The site on this target, a bacterial OB domain-containing protein, poses a problem of mixed chemistry. Its strands expose hydrophobic side chains among lysines, arginines and acidic residues, so a helical minibinder has to cover greasy surface while accommodating the charges around it.

Target sequence: MANKKNNSQAEKFEDLLDKFTNANTISLKEKNYGDLVRVGGIINNIRIIKSKRGDLMAFFTLEDQHGTVEIIIFSSVYAAVQEILFEDNAVIIQGQVKRDENSVKILADTVVPIEKAEET

Starting binder: MSAIERFFEELRRKFREGGDVDELEEIFERYAEELRRSREPELVRREMGRFLDEIKRVDEQLYAEMLPLLEQFLHAYEKGRLEEFFRELRRRRQ

Predicted complex (target, then binder):
Amino acid sequence: MANKKNNSQAEKFEDLLDKFTNANTISLKEKNYGDLVRVGGIINNIRIIKSKRGDLMAFFTLEDQHGTVEIIIFSSVYAAVQEILFEDNAVIIQGQVKRDENSVKILADTVVPIEKAEET
Amino acid sequence: MSAIERFFEELRRKFREGGDVDELEEIFERYAEELRRSREPELVRREMGRFLDEIKRVDEQLYAEMLPLLEQFLHAYEKGRLEEFFRELRRRRQ
């Protein structure tokens, strides 16, 4: 396959990230606890965990060109997004920054596929 | 030592002893009045983060159980609505 096709897809992906996000895995380190952010990347390492009371939660890493960040999907959001939570899916996530001494996480409010951000 | 520090010290102690989510929830009830009287949201946030990080390293199932509970607690604490938090906690445990 020619390099031009692969480069064009990568450039389109980065253009969508630039257009529809306001933070990335590096700039999240400068955000305050509770700040609302929009980030994008590729879903990896999905864990679905069922609580003792039967509530489903999801955890995954979101990977962009700079690194990774942990994403948390509480049961109140899980049902709305479960169909798009699969390995290697490209998504835009809006949520709140949760940070402490050693980690940064995003508590997600919404997850959408990146191609929906481009649809007209 | 503040009520917040004592509360989280008890949670960490119970966790290190192998306590489950029900045993950890009982510690919330023991500290309910002291927690309602305290006004240290930054300390709560810091102690909560340290505790959750400790759990996550060794017990992801317990982490998944405790994370939403502690987030609900923090939200209610910051809003001055701990009475609602404890009412819901008691209802779910019955």

All the structures and binding effects here come from prediction, with nothing measured at the bench. Mutations are always in the binder, and each mutant is built on and compared with the best design so far.

## Mutant 1

In D22→N + K56→R + A64→E, the original D22 and K56 form salt bridges with target K52 and E70, while A64 sits against target I49 and F59. As a result of these mutations, predicted affinity drops sharply. No reliable bound structure emerges. Burying a carboxylate against hydrophobic side chains is a plausible cause, though the three changes can't be separated.

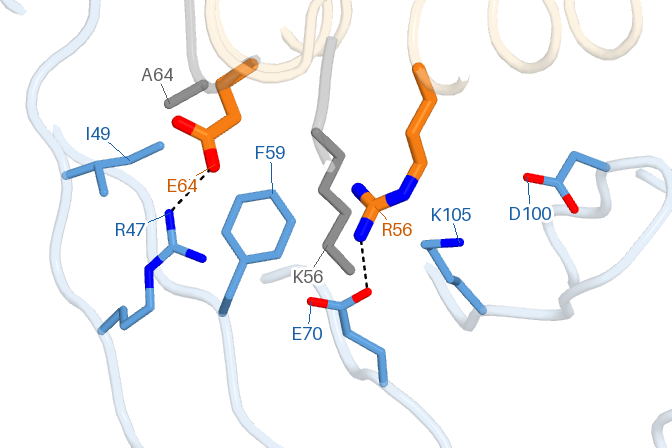
A64→E and K56→R near target I49, F59 and E70, with old side chains gray, new ones orange and target residues blue. Each close-up shows one of several predicted models, with close polar atoms joined by dashes; the text goes by what most predictions agree on, which may be fewer bonds.

## Mutant 2

E60→F + P68→E changes two helix 4 residues. E60 pairs with target R47 and touches I49, and P68 rests on target M57 and F74. This variant is predicted to bind more strongly, and becomes the best design so far.

F60 packs against target R47, I49 and F59. E68 keeps the proline's contacts and adds hydrogen bonds to target S75, including its backbone. An aromatic ring may suit that largely greasy patch better than an acid, and removing proline may steady the helix, but neither mutation is tested alone.

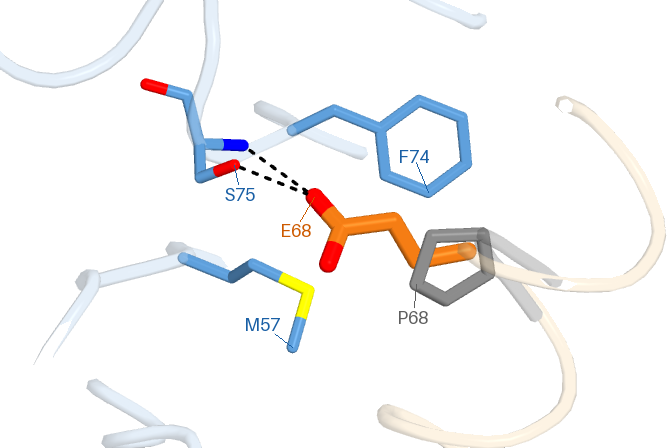
P68→E beside target M57, F74 and S75.

## Mutant 3

R46→N + G49→K + L67→W alters two helix 3 residues that graze target E101 and D100, respectively, and a leucine nestled against target F59, I72, F74 and K98. The predicted binding verdict is much worse. The model finds no convincing placement, perhaps because tryptophan or lysine crowds a space that held something smaller.

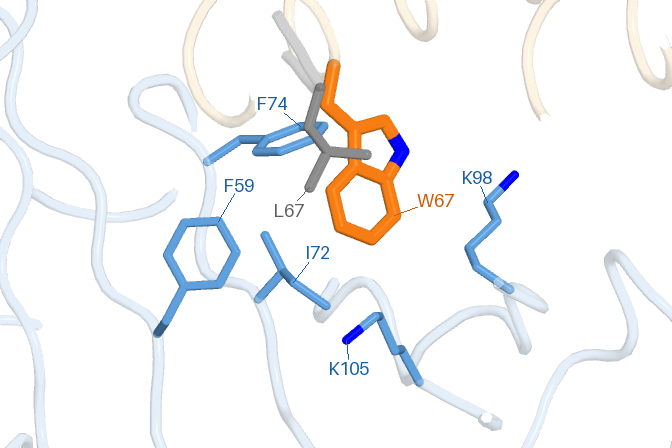
L67→W among target F59, I72, F74, K98 and K105.

## Mutant 4

L67→W + E68→A + R92→N changes the same leucine, the glutamate bonded to target S75, and a helix 5 arginine that touches target R53 and makes a backbone hydrogen bond with it. The computed binding call is a large loss.

W67 reaches target K105 and L107 but leaves F59. A68 still contacts target M57 and F74 but gives up the S75 bonds, and N92 only skims target R53. The larger ring's extra reach apparently doesn't make up for what is lost.

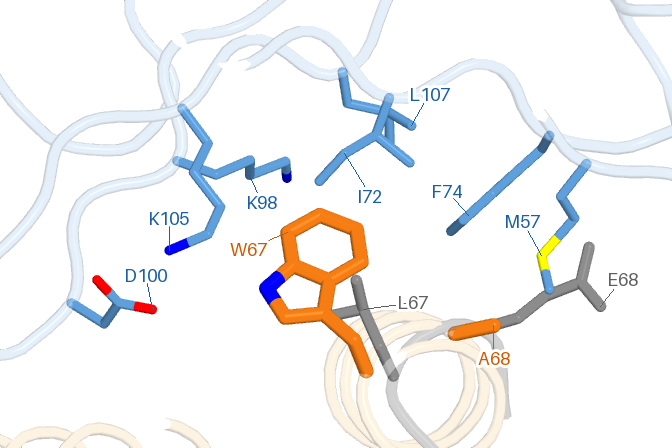
L67→W and E68→A with target M57, I72, F74, K98, K105 and L107.

## Mutant 5

A64→K replaces only the small helix 4 residue facing target I49 and F59. If it is made, binding is predicted to be far poorer. No dependable pose remains, and here a single mutation is responsible. A methyl group seems to fit where a long, charged side chain cannot, which also fits the earlier result with glutamate.

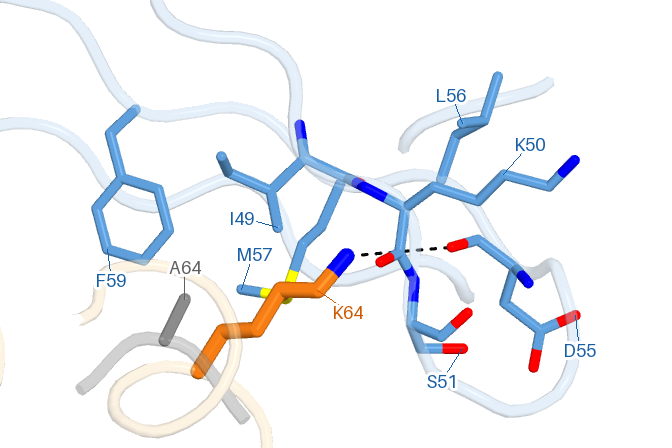
A64→K near target I49, M57 and F59.

## Mutant 6

In R45→H + E68→Q + E71→R, both R45 and E71 originally hydrogen-bond to target Y33. E71 also pairs with target K98 and lies against F74 and L107, while E68 holds target S75. With these mutations, modelled affinity falls steeply.

The binder docks differently: Q68 meets target D88 and A90, R71 meets target F86, and H45 has no lasting partner. Reversing the charge opposite target K98 may well disfavor the original arrangement.

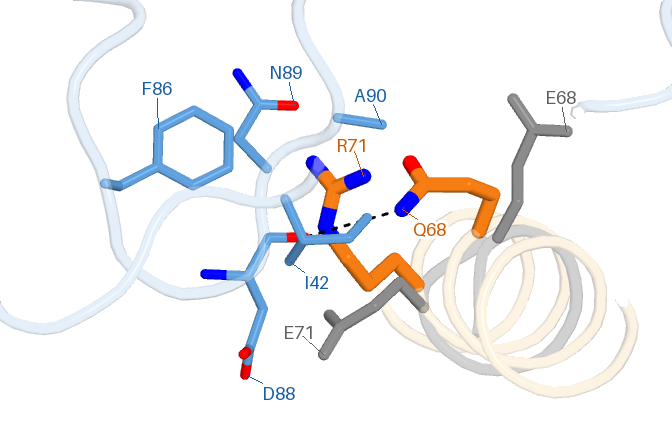
E68→Q and E71→R near target F86, D88 and A90, with the old binder overlaid on the mutant's pose.

## Mutant 7

E65→N shortens a helix 4 residue that only brushes target K50, S51, K52 and M57. The variant is expected to bind about as strongly, and the best design so far keeps E65. N65 settles against target S51, while binder D22 gains a salt bridge and binder D53 loses one. The charge at position 65 seems dispensable here.

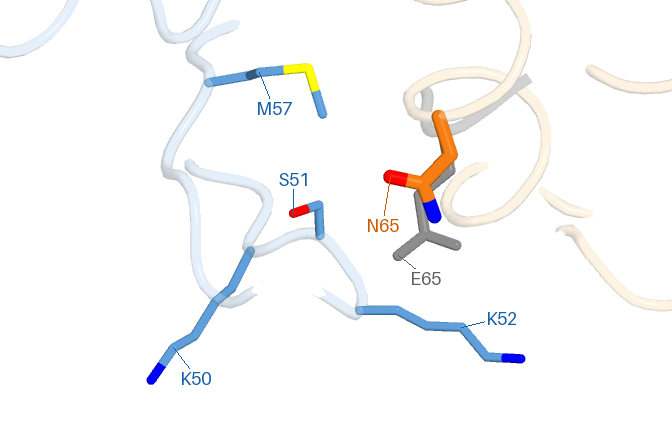
E65→N beside target K50, S51, K52 and M57.

## Mutant 8

E68→L + E71→N removes the glutamates that bond to target S75 and to target Y33 and K98. The verdict on modelled binding is far worse, with no trustworthy pose. Leucine's side chain cannot hydrogen-bond and asparagine cannot form a salt bridge, so the binder probably loses polar anchors on both sides of target F74.

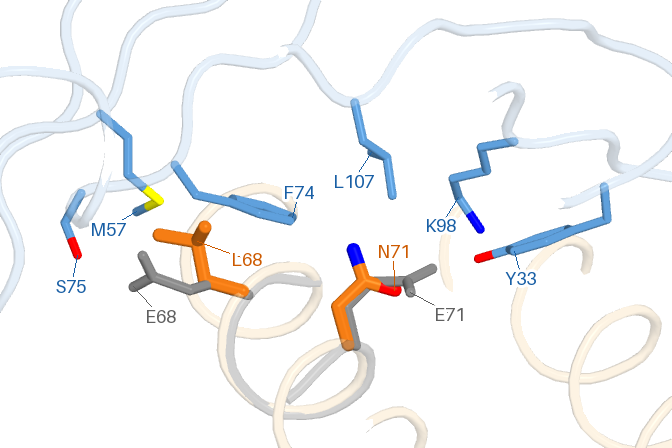
E68→L and E71→N overlaid on the earlier pose, near target Y33, F74, S75 and K98.

## Mutant 9

F15→Y + R45→E + A64→E changes a helix 1 residue at the fringe of target K52, the arginine on target Y33, and the alanine on target I49 and F59. The predicted call for binding is a heavy loss. The complex can't be placed with confidence, as with every charged replacement for A64, although the other mutations may contribute.

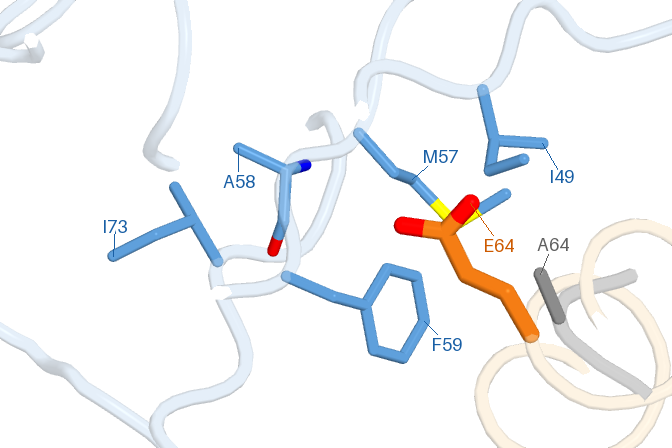
A64→E overlaid on the earlier pose, near target I49, M57 and F59.

## Mutant 10

G19→A adds a methyl group to a loop residue with no stable target contact. With this mutation, binding is predicted to be better, and it is carried forward.

A19 doesn't engage the target either. Nearby, binder D22 regains a salt bridge to target K52 that it lost in mutant 2, while binder D53 loses its bridge to target K105. Alanine may stiffen the loop, but the contacts alone don't explain the gain.

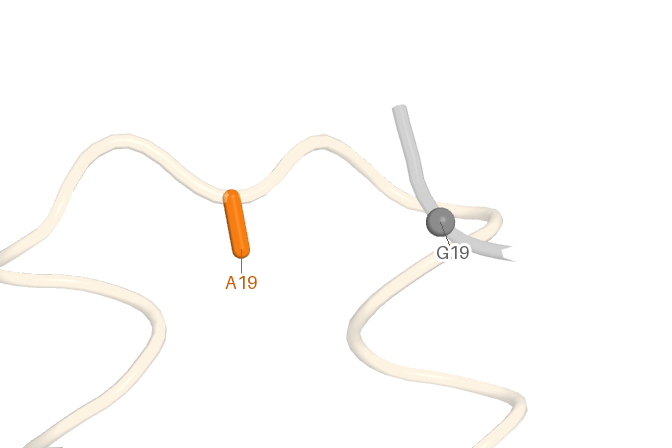
G19→A, with the old binder overlaid on the mutant's pose and no target residue close enough to draw.

## Mutant 11

F51→L + F60→N + R87→E combines two positions lacking steady target contacts with the ring covering target R47, I49 and F59. As a result, computed affinity decreases greatly.

None of the new residues holds a contact, and binder K56 loses its salt bridge to target E70. Uncovering the hydrophobic patch is the likeliest cause, though the other mutations could affect the binder's fold.

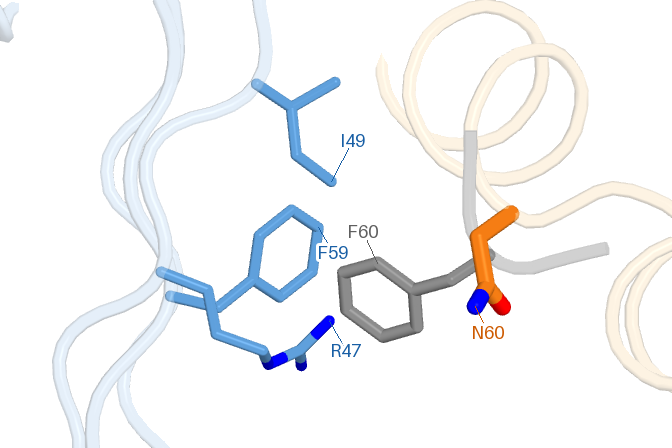
F60→N facing target R47, I49 and F59.

## Mutant 12

In D20→M + V21→I + F28→V, loop residue D20 pairs with target K52, V21 on helix 2 just reaches that lysine, and F28 has no regular target partner. This variant is expected to bind more strongly, and is now the best design so far.

I21 packs against target K52, while M20 and V28 make no steady contact. Binder R50 also gains a salt bridge to target E101. Covering the lysine's hydrocarbon stem may help offset the lost D20 bridge, but no one mutation can take the credit.

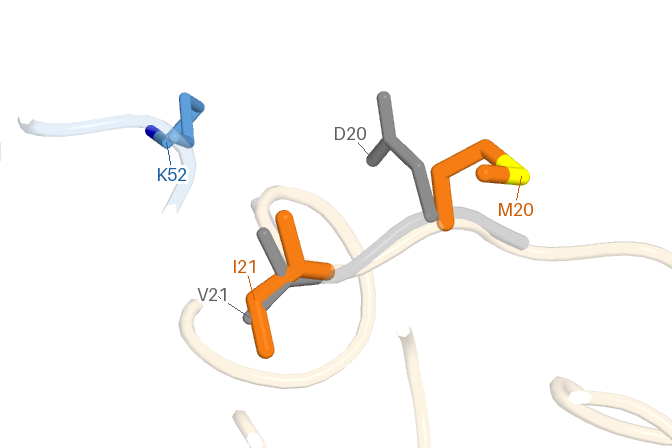
V21→I and D20→M beside target K52.

## Mutant 13

D22→I + R46→M + F60→R replaces the aspartate paired with target K52, an arginine skimming target E101, and the ring on target R47, I49 and F59. The predicted verdict is much weaker binding. No credible pose is found. Arginine at 60 would put a positive charge next to target R47, and isoleucine at 22 cannot keep the salt bridge, so either could be costly.

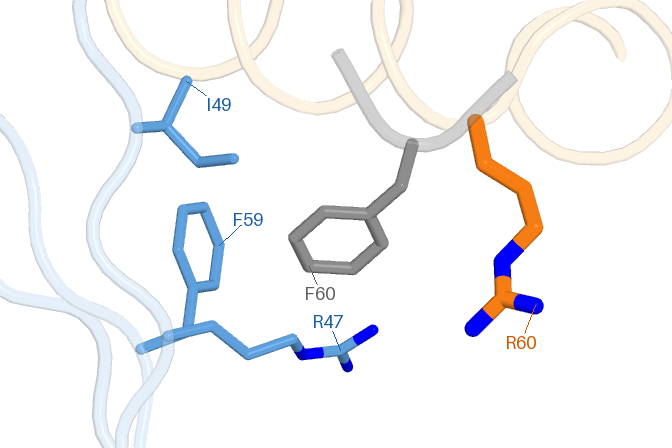
F60→R overlaid on the earlier pose, near target R47, I49 and F59.

## Mutant 14

F60→I + E65→L changes that same ring and a glutamate that now touches target S51 and hydrogen-bonds to the K52 backbone. The modelled binding call is a large loss.

I60 hardly reaches target R47 and I49 and misses F59. L65 lies against target S51 and K52 without the hydrogen bond, and binder E25 loses its bridge to target R53. Since position 65 tolerated asparagine, I suspect position 60, where hydrophobicity without the ring's reach may not be enough.

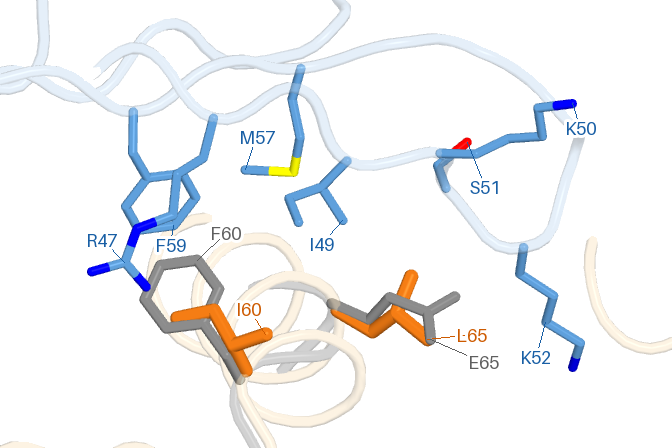
F60→I and E65→L with target R47, I49, S51, K52 and F59.

## Mutant 15

D22→E + M48→V lengthens the acid paired with target K52 and shortens a helix 3 residue lightly touching target Y33 and K98. If both are made, the model expects poorer binding.

E22 keeps the packing and the salt bridge, while V48 loses its light contacts. That small difference doesn't clearly explain the decline, and altered packing within the binder may contribute.

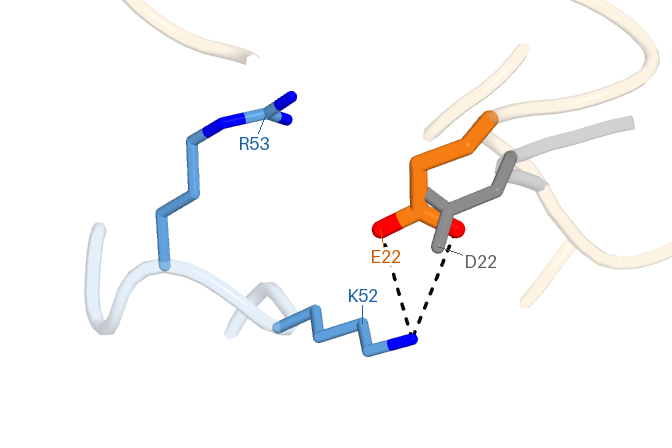
D22→E near target K52 and R53.

## Mutant 16

D22→Y + L52→F + L67→M replaces the acid on target K52, a helix 3 leucine grazing target K98, and the leucine on target F59, I72, F74 and K98. As a result of these mutations, predicted affinity drops substantially.

Y22 forms no salt bridge and only brushes target K52 and R53. F52 packs on target K98, but M67 loses target F59, as tryptophan did. The missing charge pair and less complete packing may both matter.

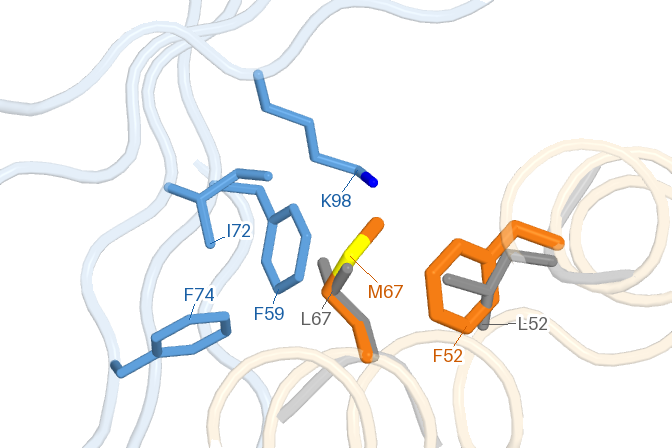
L67→M and L52→F with target F59, I72, F74 and K98.

## What this target wants

The best design overall is mutant 12, which carries G19→A + D20→M + V21→I + F28→V + E60→F + P68→E. Its interface is modelled with confidence, and it is predicted to bind far better than the starting design.

Final binder: MSAIERFFEELRRKFREGAMIDELEEIVERYAEELRRSREPELVRREMGRFLDEIKRVDFQLYAEMLELLEQFLHAYEKGRLEEFFRELRRRRQ

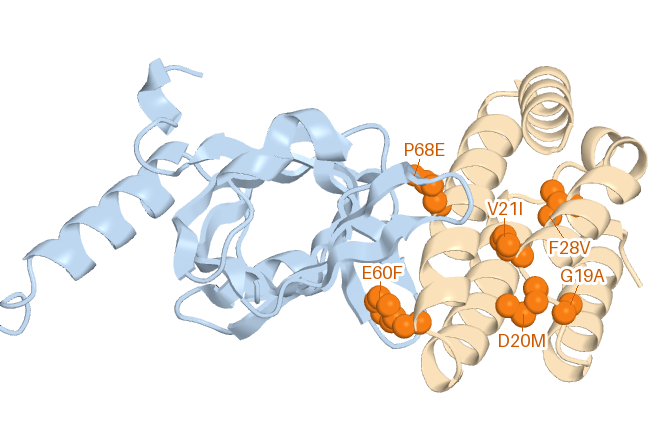
The final complex, with the target pale blue, the binder pale orange and side chains that differ from the start as orange spheres.

The predictions favor an interface carried by binder helix 4: an aromatic ring at 60 over target R47, I49 and F59, a small alanine at 64, and leucine at 67 spanning target F59, I72 and F74. They also favor glutamates at 68 and 71, bonding to target S75 and to target Y33 and K98.

Around that center, the preferred design meets target K52 with binder I21 and D22, pairs binder R50 and K56 with target E101 and E70, and has alanine in the binder loop at 19. Binder position 65 tolerates asparagine.

The clearest thing to avoid is a long, charged side chain at binder position 64. The predictions also disfavor giving up the ring at 60, replacing leucine 67 with tryptophan or methionine, and removing the acids at 22, 68 or 71, although that evidence comes from combined mutations.